User: How does this starting nanobody sit on its target, a DUF3168 domain-containing protein from Micrococcales?

Target: MIGDVELTTILCSEIGALEGRQWGGAGTYPESVVGVFYGRIESSPDRAVGVAVYDTADDARDYVRARRVQVRSRGARDDPAGADALADEHVPLLVGLSRHRGLLHVEWLSSARLGADDNGREERTDNFLITLDNEEAS

Nanobody: QVQLVESGGGLVQAGGSLRLSCAASRSDIKVHMMGWYRQAPGKQRELVADISSGGRTYYADSVKGRFTIARDNAKNTAYLQMNSLKPEDTAVYYCNAVIEDGGILALWGQGTQVTVSS

Computed backbone of the complex, before any changes:
């Protein structure tokens, strides 16, 4: 079964494949890209996306494994739509990952807008329920 | 400090084969995912293939059936066998590994040029 590190890495890789985004790299990300992070977003670049698994939702009766995942989006400084614009791209991408790399279904649950941080960068979270392929049962 | 040591690139004719290798410099650490991305001039870096510590593999559609990824967990080393190479496979190939060293870190190799001539 896919573990939390593997699941998070898959999601980071998929989000990082969007135009203008980068997942992983030596040193810091260029300010010109949207940096994709495992878990905590760093102070730079301004535009950033972080991915974290924050809860389990397994259903042993159906041999179904599920995880709750949060994606945090941070826009450019003084850009009121910045976080929303990022999420507009990666939310449909993630929902579309059904039957991909062991993900049976990806359901968007909710979003929350967190307002601007101390540098005027808007932040937003999006929460997902991800159902995983149970390799032992299937 | 952990480094990724890459080898195996080069120039090859279309239809030929190459085998890339990527080794973590330490064998006493947990390595979760290992794999390769590639980047051609003027294009975005794309995932080619990866493999979990448990042996679960993924391949991009463009390389399925031609490329095979494997790993040796005792050596923390991954291998990418690239068969039936095409000019469109020409790119710099970057090894990637997700390691656990107190926290989760994504490491990248310096890249290996693969050139496929027609």
């Amino acid at each position: 079964m896919i573990g939390d590190v593997e699941l998070t890495t898959i999601l980071c890789s998929e989000i990082g494949a969007l135009e203008g985004r980068q997942w992983g790299g030596a040193g810091t990300y260029p300010e010109s890209v949207v940096g994709v992070f495992y878990g905590r977003i760093e102070s730079s670049p301004d535009r950033a996306v972080g991915v974290a698994v924050y809860d389990t939702a397994d259903d042993a009766r159906d041999y179904v494994r599920a995880r709750r995942v949060q994606v945090r989006s941070r826009g450019a400084r003084d850009d009121p739509a910045g976080a929303d614009a990022l999420a507009d791209e990666h939310v449909p991408l993630l929902v579309g990952l059904s039957r991909h790399r062991g993900l049976l279904h990806v359901e968007w649950l909710s979003s929350a807008r967190l307002g601007a941080d101390d540098n005027g960068r808007e932040e937003r979270t999006d929460n997902f329920l991800i159902t995983l392929d149970n390799e032992e049962a299937s | 400090q952990v480094q990724l040591v890459e080898s195996g690139g080069g120039l090859v004719q279309a239809g030929g084969s190459l085998r890339l290798s990527c080794a973590a410099s330490r064998s006493d650490i947990k390595v979760h995912m290992m794999g390769w991305y590639r980047q051609a001039p003027g294009k975005q870096r794309e995932l080619v293939a990866d493999i979990s510590s448990g042996g679960r593999t993924y391949y991009a559609d463009s390389v399925k059936g031609r490329f095979t990824i494997a790993r040796d967990n005792a050596k923390n080393t991954a291998y990418l066998q690239m068969n039936s190479l095409k000019p469109e496979d020409t790119a710099v190939y970057y090894c990637n590994a997700v390691i656990e060293d107190g926290g989760i870190l994504a490491l990248w190799g310096q890249g290996t040029q693969v050139t496929v001539s027609s």

Advisor: The structures and binding effects here are all computed, not measured. Numbering is sequential along each chain, not by an antibody scheme.

The nanobody's H32, M33 and V98 rest on a target helix carrying V5, E6 and T9. In CDR2, D50 forms a salt bridge with target R101, Y58 lies against target H100 and R101, and R56 reaches target M1, I2 and E6. In CDR3, I104 touches target V5 and Y38, and A106 meets target W23. Framework residues Y37, Q44 and W108 engage target S13 and the loop from L18 to G25.

User: Taking this as the parent sequence, pick the word for R56F+Y58F binding: stronger or weaker?

Advisor: Much weaker, by prediction. No reliable pose emerges. Phenylalanine cannot reproduce R56's salt bridge to target E6 or its hydrogen bond to the target M1 backbone, while position 58 loses only a hydroxyl. That makes R56F the likelier cause, though the pair cannot be separated.

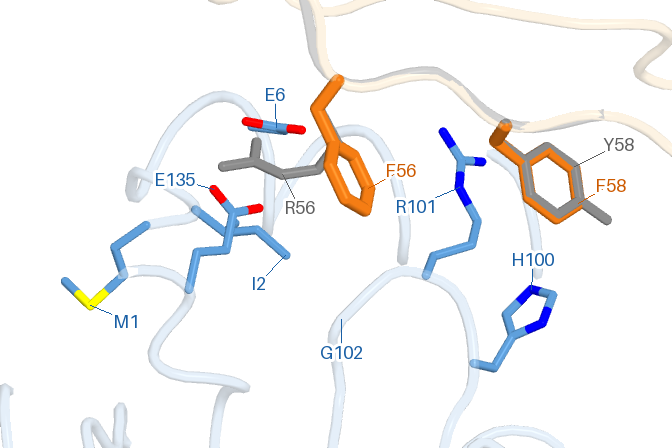
R56F+Y58F on the parent's pose near target E6, H100 and R101, with old side chains gray, new ones orange and target residues blue. Throughout, dashed lines are the polar contacts of just the one model drawn; a bond that most other predictions lack is treated as absent in the text.

User: Is Y58I+A106F a stronger or weaker binder than the parent sequence?

Advisor: It is predicted to be far weaker, with no convincing placement. Isoleucine removes the flat ring lying on target H100 and R101, and phenylalanine may crowd target W23 where alanine fits. Either could be responsible.

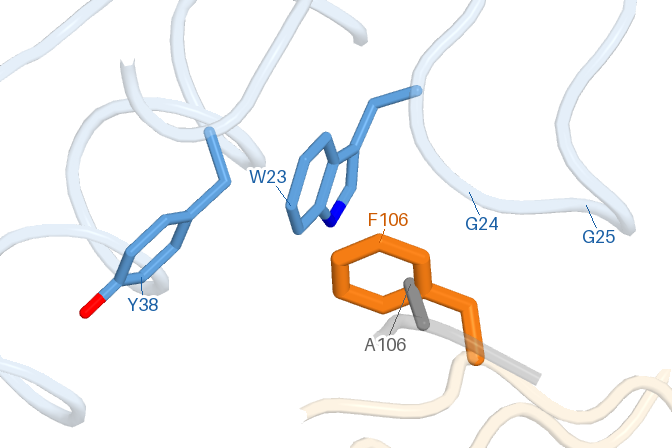
A106F beside target W23, G24, G25 and Y38.

User: Does D50F+I104K hurt binding?

Advisor: Yes, badly in the prediction, and the pose is uncertain. D50F gives up the salt bridge to target R101, while I104K puts a charge where a hydrophobic side chain meets target V5 and Y38. Both plausibly cost something.

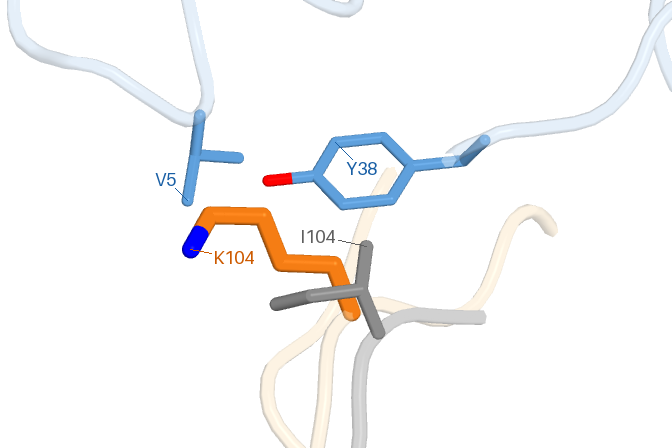
I104K on the parent's pose near target V5 and Y38.

User: With Y58R alone, would you call the result stronger or weaker?

Advisor: Far weaker is the expectation, with no dependable pose. Tyrosine offers target H100 and R101 a broad, uncharged face. Arginine probably loses that fit and brings a positive charge next to the target's own.

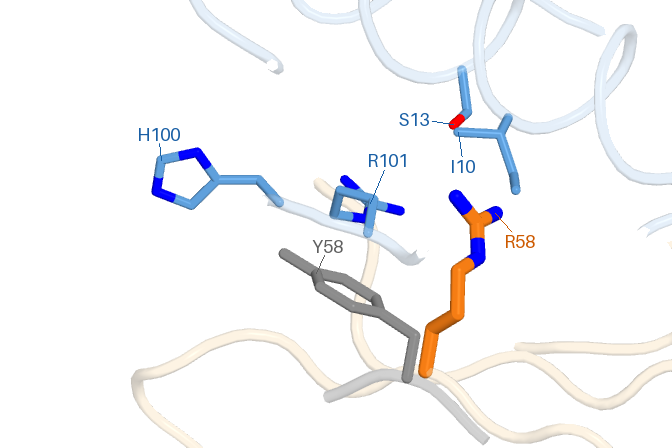
Y58R with target I10, S13, H100 and R101.

User: Rate M33K as positive, negative or null for affinity.

Advisor: Strongly negative, as modelled, and no clear binding mode remains. M33 in CDR1 lies against target E6 and T9. Lysine might seem a partner for the glutamate, but burying its charge may cost more than pairing returns.

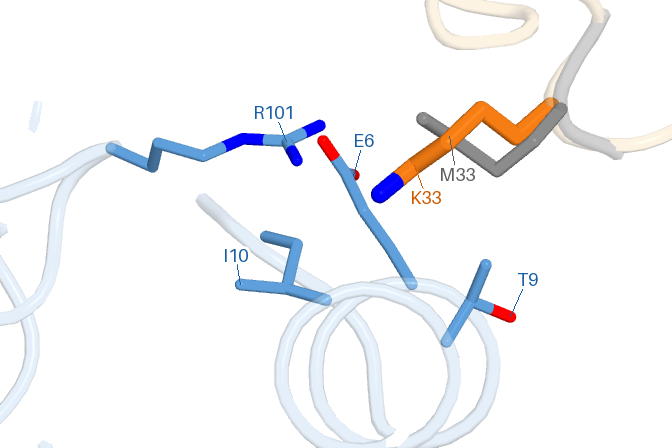
M33K on the parent's pose near target E6, T9 and R101.

User: True or false: Y58Q would outperform the parent sequence.

Advisor: False, it is predicted to underperform, and its placement is unreliable. Glutamine is uncharged, but its flexible amide is probably a poor substitute for a ring against target H100 and R101.

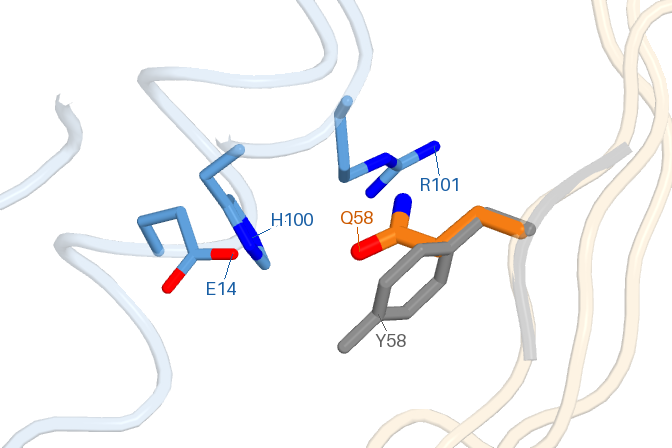
Y58Q on the parent's pose near target E14, H100 and R101.

User: Which word fits K30R+M33F binding, stronger or weaker?

Advisor: Much weaker, computationally, without a settled pose. K30 has no steady contact with the target, so suspicion falls on M33F: a rigid ring may not fit against target E6 and T9 as methionine does. This mutant does not isolate it, however.

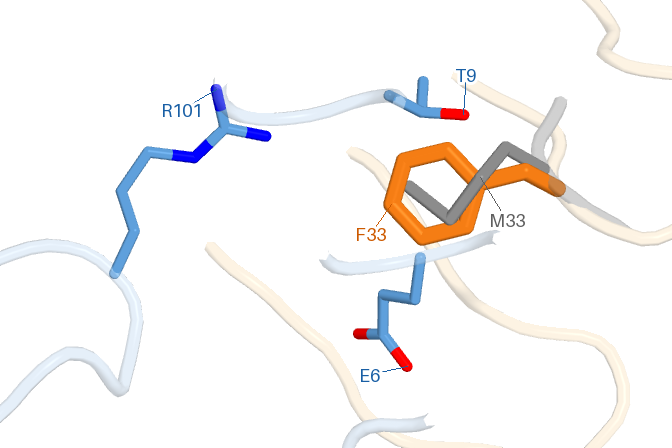
M33F near target E6, T9 and R101.

User: Is R56Y+Y58E stronger or weaker than the parent sequence?

Advisor: Far weaker in the model, which finds no trustworthy arrangement. Position 56 loses the charge that pairs with target E6, and position 58 loses its ring. Glutamate could in principle pair with target R101, but nothing suggests that it compensates.

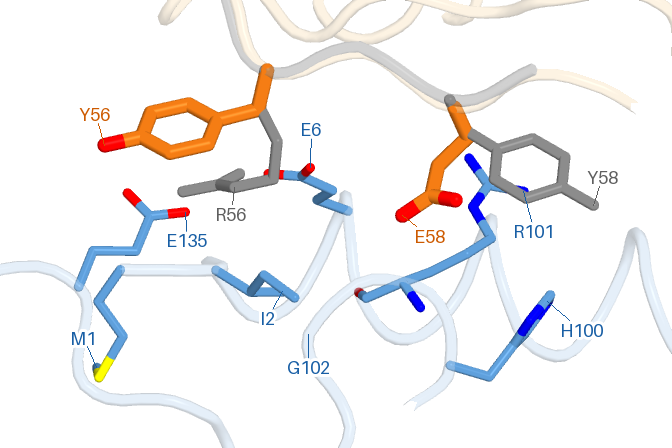
R56Y+Y58E on the parent's pose near target I2, E6, H100 and R101.

User: Does Y58G hurt binding?

Advisor: Yes, predicted binding falls and the pose is doubtful. Glycine leaves no side chain to cover target H100 and R101, which suggests that the tyrosine contributes useful packing.

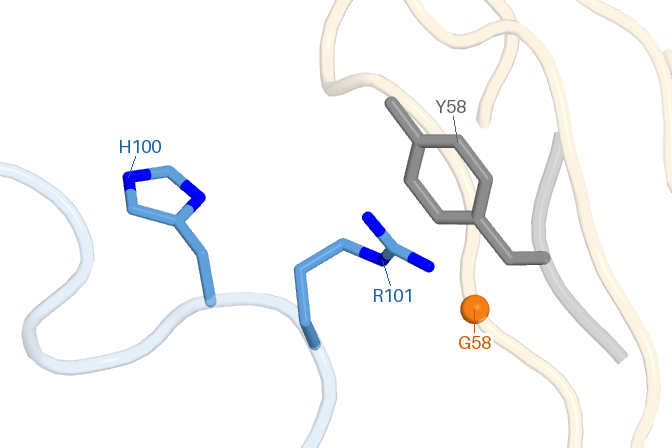
Y58G beside target H100 and R101.

User: If L105Q were made, would the binder be stronger or weaker?

Advisor: Much stronger, by prediction, and this mutant becomes the parent sequence. Neither leucine nor glutamine at this CDR3 position steadily touches the target, but the pose shifts. The nanobody's A106 gains a backbone-to-backbone hydrogen bond with target G25, and W108 gains one to the target W23 backbone. Meanwhile, Q44 stops packing against target E19, and W108 against target G25. The benefit looks indirect, perhaps from how CDR3 settles.

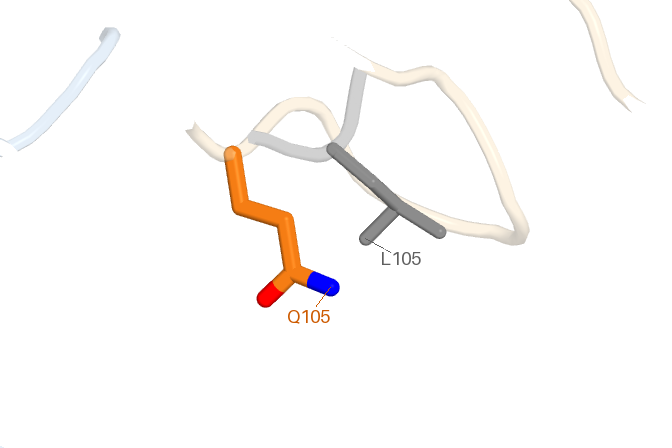
L105Q, with no target residue near enough to draw.

User: On that background, is H32V positive, negative or null for affinity?

Advisor: Strongly negative, the prediction says. Valine touches target V5 just as histidine does in this CDR1 position, so the contacts do not explain the drop.

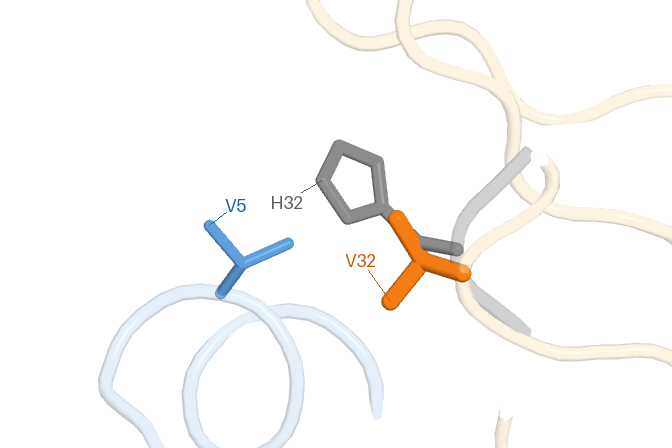
H32V beside target V5.

User: True or false: H32N+M33F would outperform the parent sequence.

Advisor: False, it is expected to fall far short, with no credible pose. Asparagine offers target V5 less surface than histidine, and phenylalanine replaces the flexible methionine against target E6. Both alter how CDR1 meets the helix, so the blame cannot be assigned.

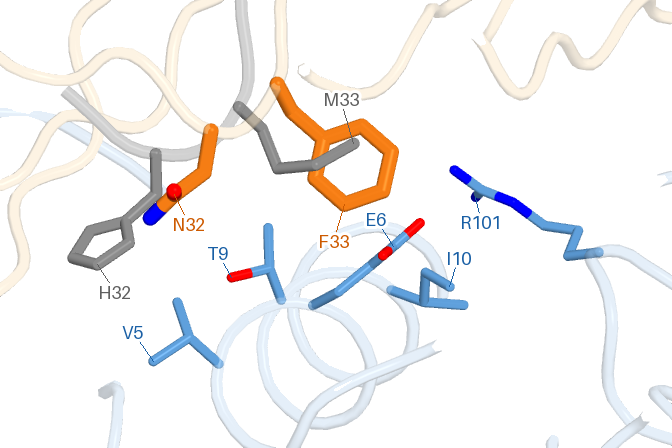
H32N+M33F near target V5, E6, T9 and R101.

User: Stronger or weaker binding for V98I+A106I?

Advisor: Stronger, as modelled, making this the new parent sequence. I98 keeps valine's contact with target T9 and adds target V5. I106 keeps target W23 and reaches target Y38, although the backbone bond to target G25 goes. As the pose shifts, the nanobody's Y37 packs against and hydrogen-bonds to target W23, Q44 bonds to the target G16 backbone, and W108 loses its bond to the target W23 backbone. The larger aliphatic side chains probably fill hydrophobic space better, but neither earns the credit alone.

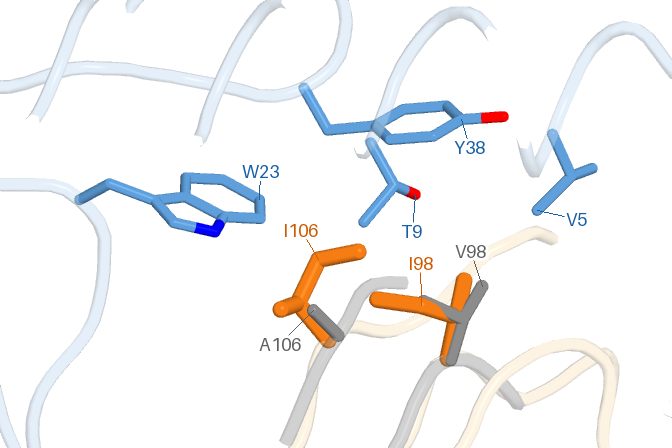
V98I+A106I near target V5, T9, W23 and Y38, with the earlier binder laid onto the new pose.

User: Is G55N+R56S a stronger or weaker binder than this parent sequence?

Advisor: It is computed to be far weaker, with an unresolved pose. Serine is too short and uncharged to replace R56 against target I2 and E6. G55 makes no steady target contact, though replacing glycine could also strain the CDR2 turn.

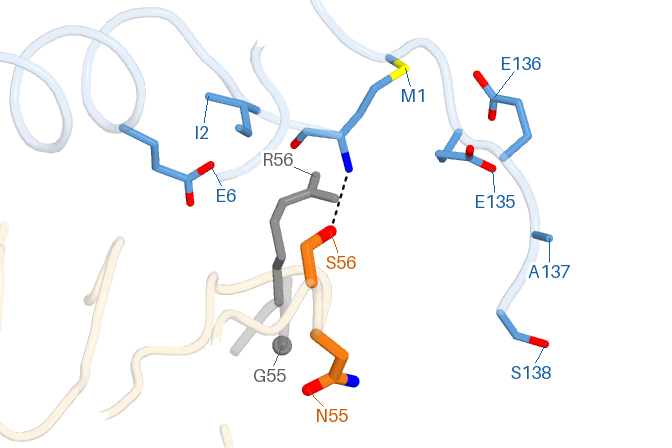
G55N+R56S near target M1, I2, E6 and E135.

User: Does G55A+Y58S hurt binding?

Advisor: Yes, a large loss is predicted, and no pose is convincing. Serine keeps a hydroxyl but lacks the ring that covers target H100 and R101. Alanine at 55 may add a penalty by restricting the backbone.

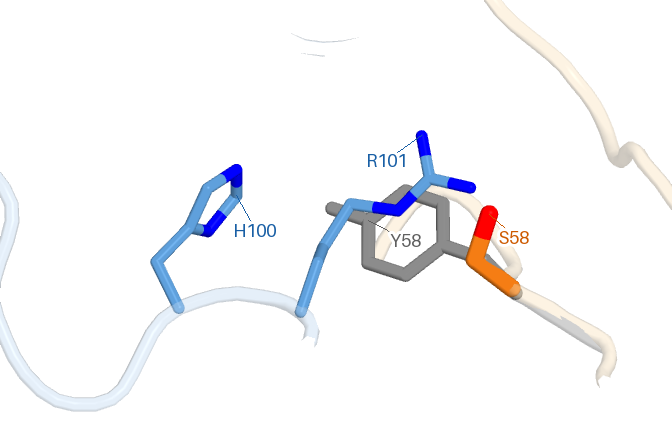
Y58S on the parent's pose beside target H100 and R101.

User: Would you call H32M+I98W stronger or weaker?

Advisor: Much weaker, going by the model, which cannot place it reliably. Both original residues touch target V5, and I98 also meets target T9. Tryptophan may be too bulky there, and methionine may not reproduce histidine's fit.

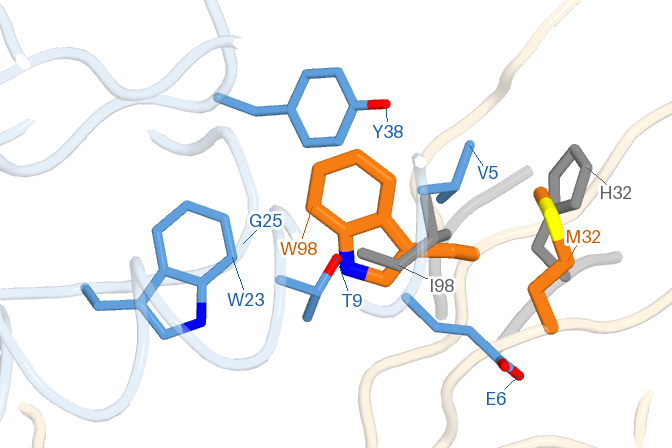
H32M+I98W near target V5, E6, T9, W23 and Y38.

User: Rate Y58F+I106V for affinity: positive, negative or null?

Advisor: Positive, by prediction, so it takes over as the parent sequence. F58 still lies on target H100 and R101, suggesting that the hydroxyl is dispensable, and V106 still touches target W23 and Y38. Elsewhere, the nanobody's M33 gains packing on target T9 and Y37 on target S13, while R45 hydrogen-bonds to the target G24 backbone. Trimming these side chains may let the surfaces settle closer, though their separate effects are unknown.

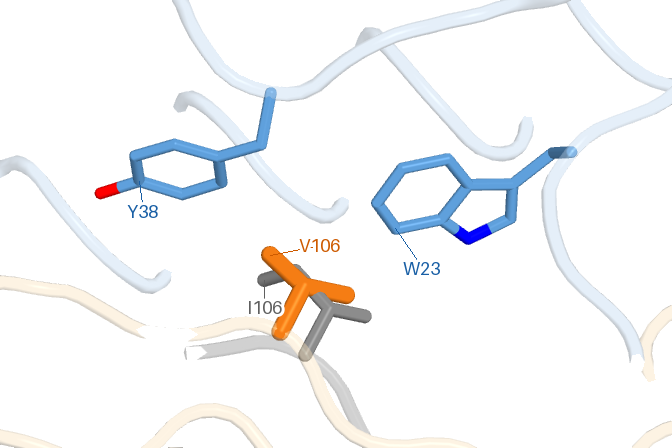
I106V beside target W23 and Y38.

User: True or false: R56T would outperform the parent sequence.

Advisor: False, it is predicted to bind more weakly. R56 packs against target I2 and E6 and forms a salt bridge with the latter, whereas threonine makes no steady contact. The nanobody's S52 now touches and hydrogen-bonds to target E6, but M33 loses target T9. A neutral hydrogen bond apparently cannot replace what arginine supplies.

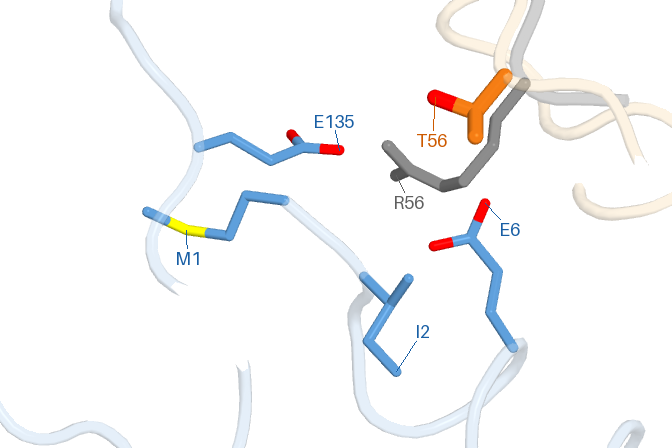
R56T near target M1, I2, E6 and E135.

User: Which design comes out best, and what does this target want?

Advisor: The best carries Y58F+V98I+L105Q+A106V. It is predicted to bind far better than the start, with a confidently modelled interface.

Final sequence: QVQLVESGGGLVQAGGSLRLSCAASRSDIKVHMMGWYRQAPGKQRELVADISSGGRTFYADSVKGRFTIARDNAKNTAYLQMNSLKPEDTAVYYCNAIIEDGGIQVLWGQGTQVTVSS

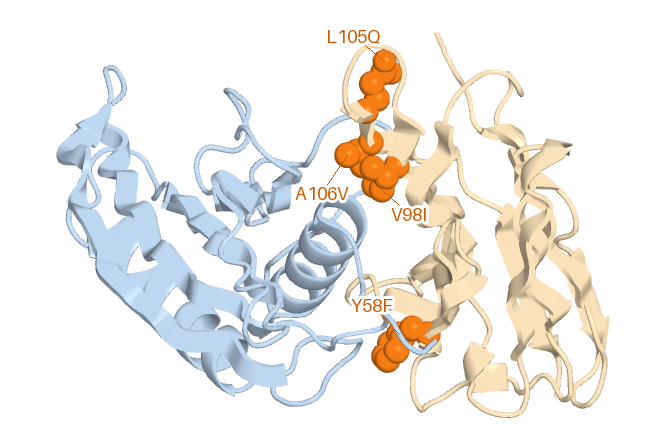
The final complex, with the target pale blue, the binder pale orange and side chains that differ from the start as orange spheres.

The predictions favor arginine at binder position 56 to pair with target E6, and an aromatic ring at 58 against target H100 and R101. D50 also pairs with target R101, although it is never changed alone. Along the target helix, they favor keeping H32 and M33, with a medium aliphatic residue such as isoleucine at 98.

Around target W23 and Y38, the favored design has compact hydrophobic residues, I104 and V106, with glutamine between them making no steady target contact. Framework residues Y37, Q44, R45 and W108 hold target S13 and the stretch from G16 to G25, partly through hydrogen bonds to its backbone.

The predictions argue against losing the arginine at 56 or the ring at 58, and against valine at 32 or lysine at 33. Bulky aromatics at 33, 98 and 106 also look unfavorable, though that evidence comes only from paired substitutions.